Side-chain replacements in a nanobody against a PilT domain protein

The target was a bacterial PilT domain protein: MSRYILDTNIVTLSQYGNPNISQRAKIVGITNIFITTVTLEEQLKGRLAAISRCATKPELLSRAYQNLLTTQRYFCQMNLLEFNEAACECFKKLRQQKINTGTQDLRIAAIALVNDAIVVTQNYKDFIKVPNLKLEDWTINL

The starting nanobody, numbered sequentially along its chain, was: DVQLVESGGGLVQPGGSLRLSCAASESTIMGYPMAWYRQGPGEQRELVAVIAIFDISKYADSVKGRFTISRDNAKNMVYLLMSNLRPEDTAVYYCNRLGGTPWGQGTQVTVSS

Predicted starting complex, target first:
Amino acid sequence: MSRYILDTNIVTLSQYGNPNISQRAKIVGITNIFITTVTLEEQLKGRLAAISRCATKPELLSRAYQNLLTTQRYFCQMNLLEFNEAACECFKKLRQQKINTGTQDLRIAAIALVNDAIVVTQNYKDFIKVPNLKLEDWTINL
Amino acid sequence: DVQLVESGGGLVQPGGSLRLSCAASESTIMGYPMAWYRQGPGEQRELVAVIAIFDISKYADSVKGRFTISRDNAKNMVYLLMSNLRPEDTAVYYCNRLGGTPWGQGTQVTVSS
């Protein structure tokens, strides 16, 4: 069975209930679907920034903390992959090749390469620059 | 705190259908597994159906093939479509997050000729 890693944008679309992503996920099975701690970091940064912006507006703090909790609960349901030592070495090699993509996307790509996983993304233009990376877009109809 | 409001119950004949709705405040169901429970007269509340990530669903054996759980995260709605209803499906139906929220009032389903 192929292993799939959802990029941050695909995770966001899934959280809002994108039906094409849900259909594909049912086909491949949740045990074969992964997200990375890079995506966890990105979403947590957004939640922490929202809490900081509400520091002087206590009524908005309750909603900001609830959104943080919702994010934590979502990630507890997913299979997470780490940016481990193997991914770090792969990332260093990709940077030495001067691949011009965002640092967070390159970290996701490194995790995917060391796990022989397919990256699920809408950002094909940037990810295609990574040699040997397998890509799919789950937002298009089957 | 999260408020969950159940609706759509009623009196129906055996073999009939009903669609239950569960309304939640914005963003409160996204990221959580959601569930329908039921409680018959003098019985403990029992789990009926769960909808989890990617809309993957599971059902109690007593309702498999007859009930369908669904959700609309953009509208903060959870649904239970009940088909081929039987008298033993008579209960108060509740929705809840699988992480705990206060129970709502529920919605009564009565299956009787």

All structures and binding outcomes here were computed, and none was measured experimentally.

Modeling suggested that, with Y32H/P33L in CDR1, the binder lost much of its affinity. Tyr32 had rested against the target's Arg73, and Pro33 against its Gln77. The mutant had no reliable pose, so neither replacement could be singled out.

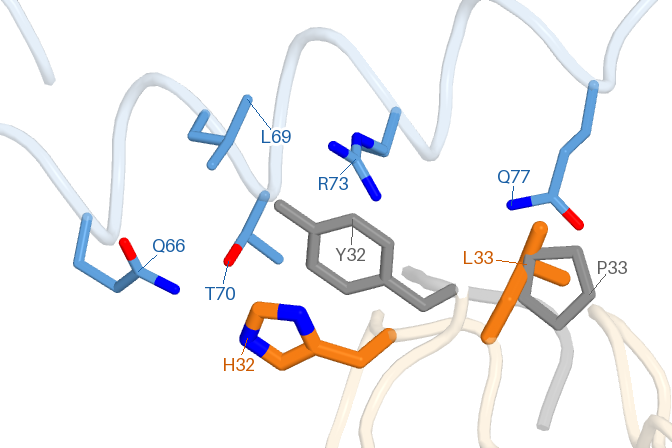
Y32H/P33L near target Arg73 and Gln77, with old side chains gray, new ones orange and target residues blue. The close-ups each come from a single predicted structure, whose polar contacts are dashed; the text goes by what most predictions agree on, which may be fewer bonds.

As a variant of the current lead, still the starting design, M30I/G31Y was predicted to bind far more weakly. In CDR1, Met30 had touched the target's Gln15 and Tyr16, while the Gly31 backbone hydrogen-bonded to its Gln77. Branching and bulk may have crowded this stretch, though no dependable pose showed it.

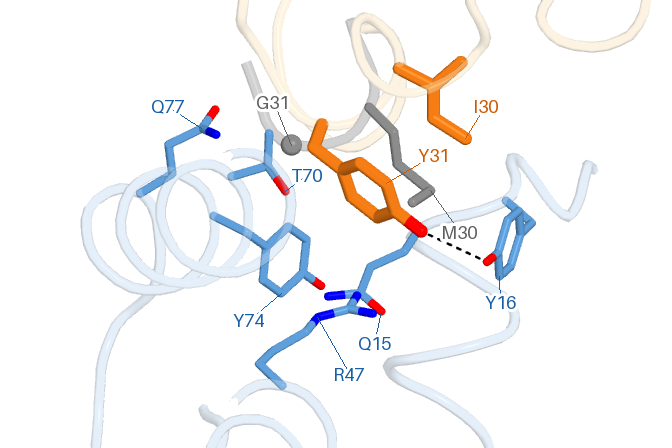
M30I/G31Y near target Gln15, Tyr16 and Gln77.

For Y32F/F54W, the prediction was that binding deteriorated sharply. Phe54 of CDR2 had occupied a hydrophobic patch formed by target Leu6, Ile21, Ala25, Ile30, Ile33 and Met78. The mutant, which enlarged this ring and removed the Tyr32 hydroxyl, could not be placed with confidence.

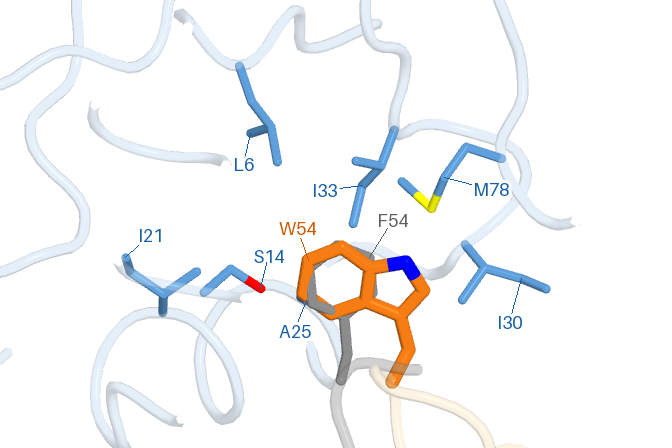
F54W among target Leu6, Ile21, Ala25 and Met78.

Y32I/F54W, compared with the current lead, was predicted to reduce affinity greatly. Again the pose was uncertain. The shared tryptophan may have fitted the patch poorly, but both mutants also altered the binder's contact with target Arg73.

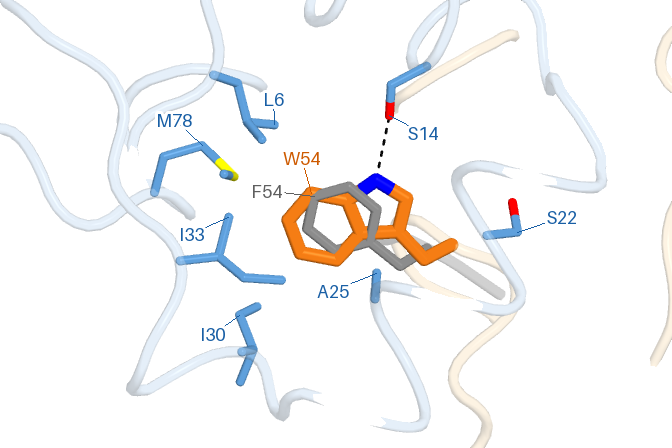
F54W beside target Ala25, Ile30, Ile33 and Met78.

Modeling suggested that D55E/G99R gained affinity, and it became the current lead. Asp55 in CDR2 had only grazed target Ser22 and Lys26. The longer Glu55 hydrogen-bonded to Ser22 and made a backbone hydrogen bond with Lys26, while the binder's Ile53 gained contact with target Gln77. Position 99 in CDR3 made no steady contact before or after, so the glutamate was the likelier contributor.

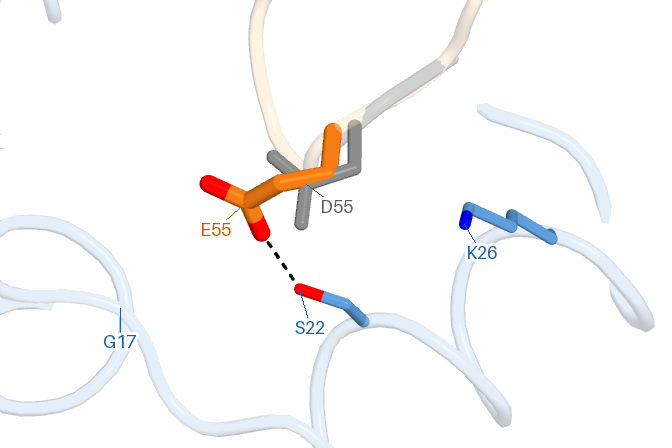
D55E beside target Ser22 and Lys26.

As a variant of this lead, Y32D/P33I was a stronger predicted binder and was carried forward. Where tyrosine had merely leaned on target Arg73, Asp32 formed a salt bridge. The binder's Ile33 packed against target Gln77, which proline had by then only brushed. Elsewhere, the binder's Ser27 met Gln66, its Asn73 met Tyr16, and its Ile53 gained a backbone hydrogen bond with Gln77. Charge pairing and closer packing plausibly both helped.

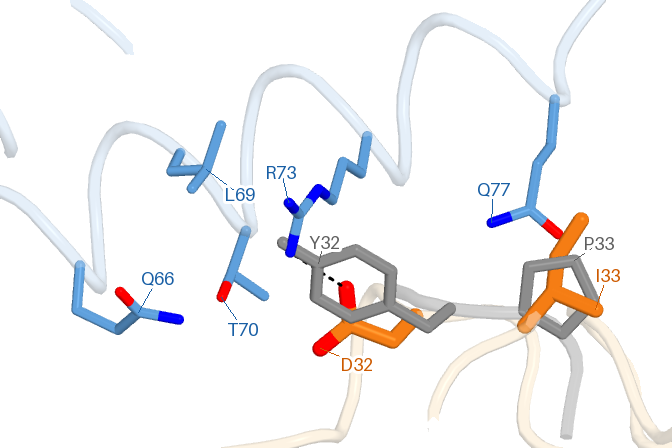
Y32D/P33I facing target Arg73 and Gln77.

With E55D/I56Q in CDR2, predicted binding deteriorated. Asp55 gave up the backbone hydrogen bond with target Lys26, and the binder's Asn73 lost contact with Tyr16. Gln56 packed against target Ile30, which isoleucine had scarcely reached, but this apparently did not compensate.

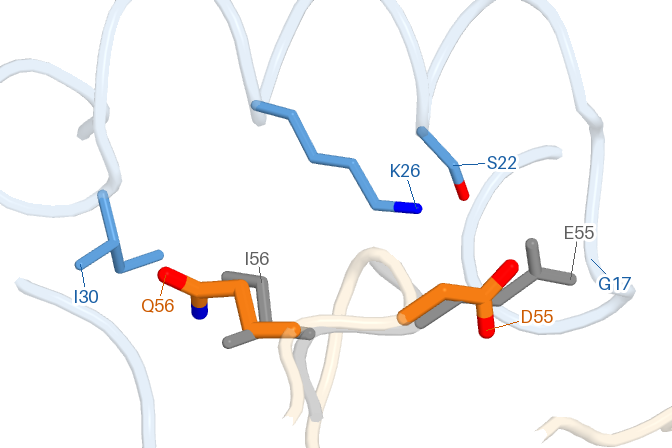
E55D/I56Q near target Ser22, Lys26 and Ile30.

T28P/I53H, compared with the current lead, was predicted to enhance affinity and replaced it. Pro28 in CDR1 settled against target Thr70, which threonine had hardly touched, and may have stiffened the loop. His53 kept isoleucine's packing against target Tyr74 and Met78 and hydrogen-bonded to Gln77 in place of the earlier backbone bond, a sensible fit for a partly polar site. The binder's Met30 shifted from Tyr16 to Thr70. The gain came despite the loss of its Gly31 bond to Gln77 and its Asn73 contact with Tyr16.

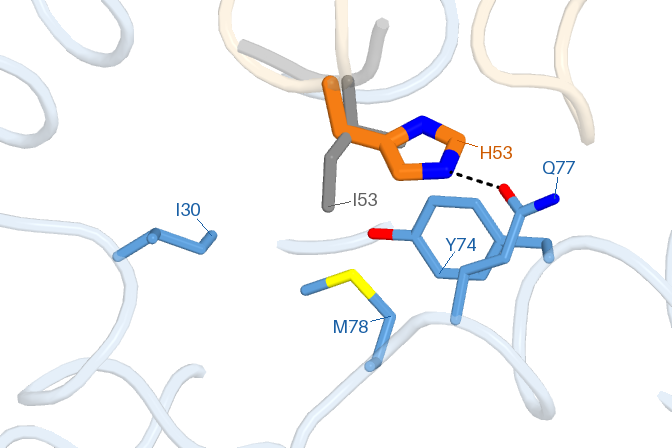
I53H beside target Tyr74, Gln77 and Met78.

Modeling suggested that, with F54L/E55D, the binder lost affinity. Leu54 kept a backbone hydrogen bond with target Ser22 and still touched Ala25 and Ile33, but no longer packed against Leu6, Ser14, Ile21, Ile30 or Met78. The binder's Ile56 picked up Ala25 and Ile30. Since Asp55 preserved the hydrogen bond to Ser22, an underfilled hydrophobic patch was the more likely cause.

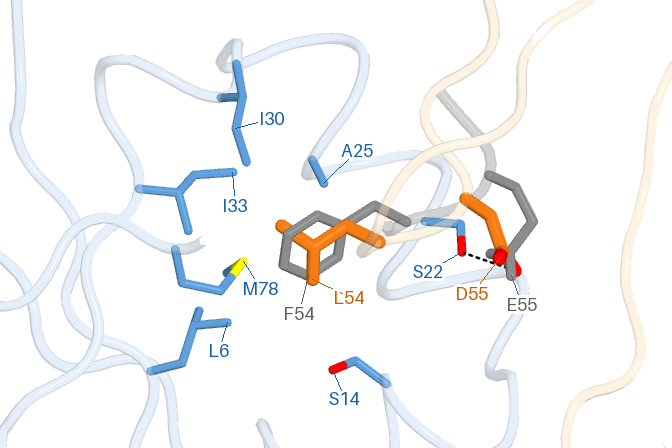
F54L/E55D near target Ser22, Ala25, Ile33 and Met78.

As a variant of the current lead, I33L/I56Q was expected to bind far more weakly. The binder's Ile33 had packed against target Gln77, whereas Ile56 lay at the fringe of the interface. No reliable pose emerged, and the earlier contacts did not explain so large a loss.

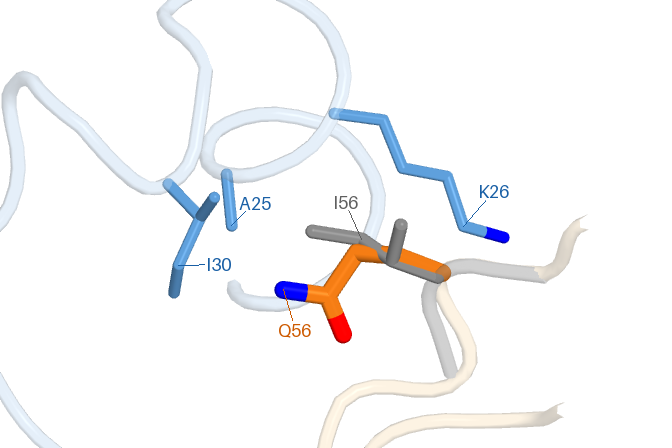
I56Q, laid onto the earlier design's pose, near target Ala25, Lys26 and Ile30.

For E55V/R97L, predicted binding fell steeply. Valine could not reproduce the Glu55 side chain's hydrogen bonding at target Ser22. Leucine removed a CDR3 positive charge close to target Arg73, which might have relieved repulsion, but the mutant had no trustworthy pose in which to judge this.

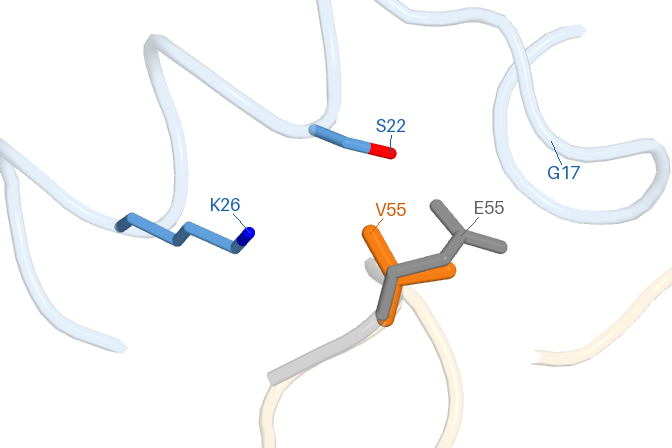
E55V near target Ser22 and Lys26.

H53Y/E55T, compared with the current lead, was predicted to reduce affinity severely. Tyrosine may have been too long for the place His53 held by target Tyr74, Gln77 and Met78, and threonine too short to reach Ser22. An uncertain pose left both ideas unconfirmed.

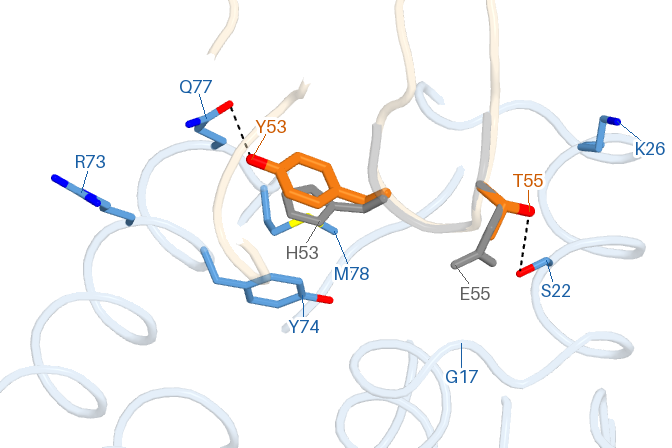
H53Y/E55T near target Ser22, Tyr74, Gln77 and Met78.

Modeling suggested that G31D/F54T cost the binder much of its affinity. Gly31 had lain lightly against the target helix bearing Thr70 and Tyr74. No convincing pose was found, but a small, polar threonine would hardly have covered the hydrophobic surface that Phe54 had buried.

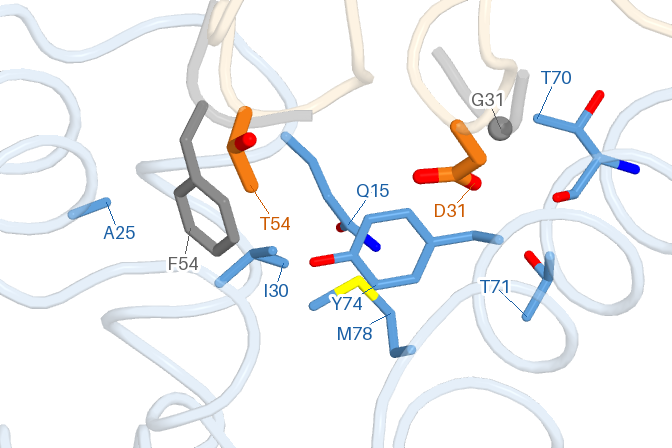
G31D/F54T, laid onto the earlier design's pose, near target Ala25, Ile30, Tyr74 and Met78.

As a variant of the current lead, D32T/R97Q was a much weaker predicted binder. Gln97 exchanged a like-charge approach to target Arg73 for a hydrogen bond, but Thr32 lost the salt bridge and only skimmed Thr70. The binder's Met30 also slid from Thr70 to Tyr16. A neutral hydrogen bond seemed a poor substitute for the charge pair.

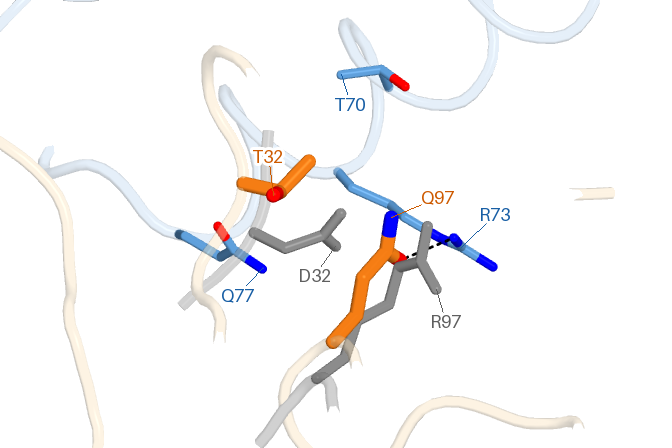
D32T/R97Q near target Thr70 and Arg73.

With H53M/F54W, predicted binding deteriorated greatly. Met53 packed against target Tyr74, Gln77 and Met78 but lacked histidine's hydrogen bond. Trp54 hydrogen-bonded to target Ser14 and kept much of the patch, yet lost Leu6 and Ile21. Both the binder's position 54 and its Glu55 lost their hydrogen bonds with Ser22, suggesting that the larger ring sat differently.

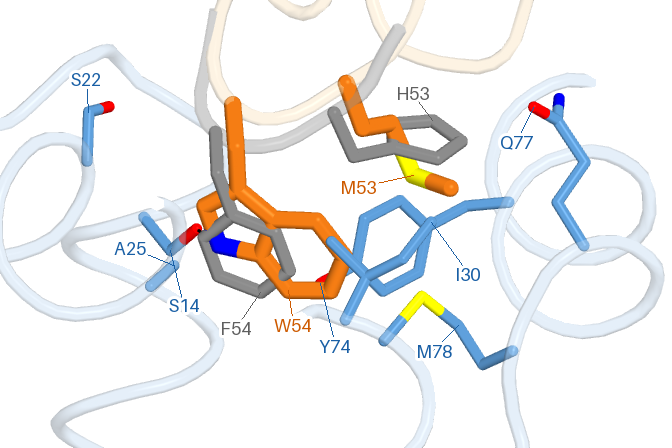
H53M/F54W near target Ser14, Ser22, Gln77 and Met78.

E26Y/G31D in CDR1, compared with the current lead, was predicted to reduce affinity sharply. Tyr26 lost the backbone hydrogen bond that Glu26 had made with target Arg63, along with a negative charge near that arginine. Asp31 pressed against target Tyr74, while the binder's Met30 moved from Thr70 to Tyr16 and its Glu55 let go of Ser22. These scattered changes suggested a shift in how the binder sat.

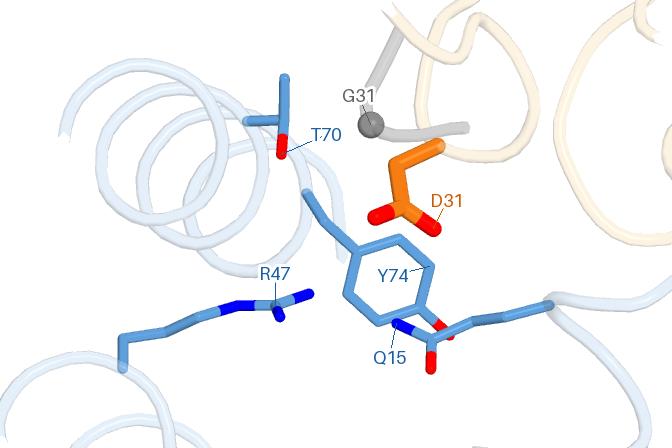
G31D near target Thr70 and Tyr74.

The best design overall combined T28P/Y32D/P33I/I53H/D55E/G99R. It was predicted to bind far better than the starting design, with moderate confidence in its interface: DVQLVESGGGLVQPGGSLRLSCAASESPIMGDIMAWYRQGPGEQRELVAVIAHFEISKYADSVKGRFTISRDNAKNMVYLLMSNLRPEDTAVYYCNRLRGTPWGQGTQVTVSS

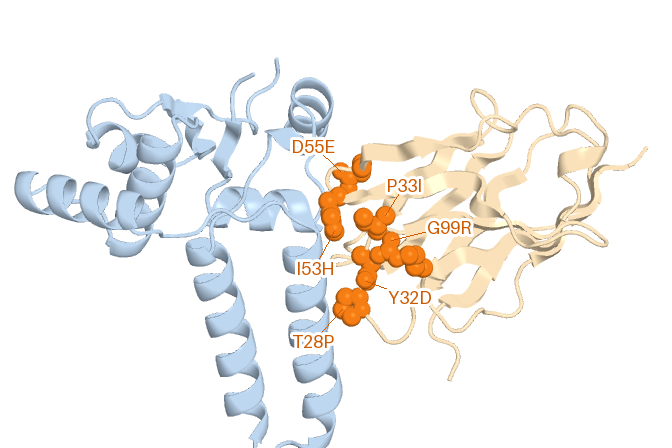
The whole final complex, with the target pale blue, the binder pale orange and side chains differing from the start as orange spheres.

The predictions favored an interface carried by CDR1 and CDR2, although paired replacements left each residue's share uncertain. In CDR2, they favored phenylalanine at 54 to fill the target's hydrophobic patch, histidine at 53 to combine packing with a hydrogen bond to target Gln77, and glutamate at 55 to reach target Ser22. In CDR1, they favored aspartate at 32 opposite target Arg73, isoleucine at 33 against Gln77 and proline at 28 against Thr70. The binder's Glu26, Met30 and framework Asn73 retained supporting contacts with target Arg63 and Gln15.

The changes to avoid, judging by the mutants that contained them, were larger or smaller side chains at 54, shorter ones at 55, leucine at 33, a side chain in place of Gly31, and loss of the negative charge at 32. Removing Arg97 brought no predicted gain in either pairing, despite its closeness to target Arg73.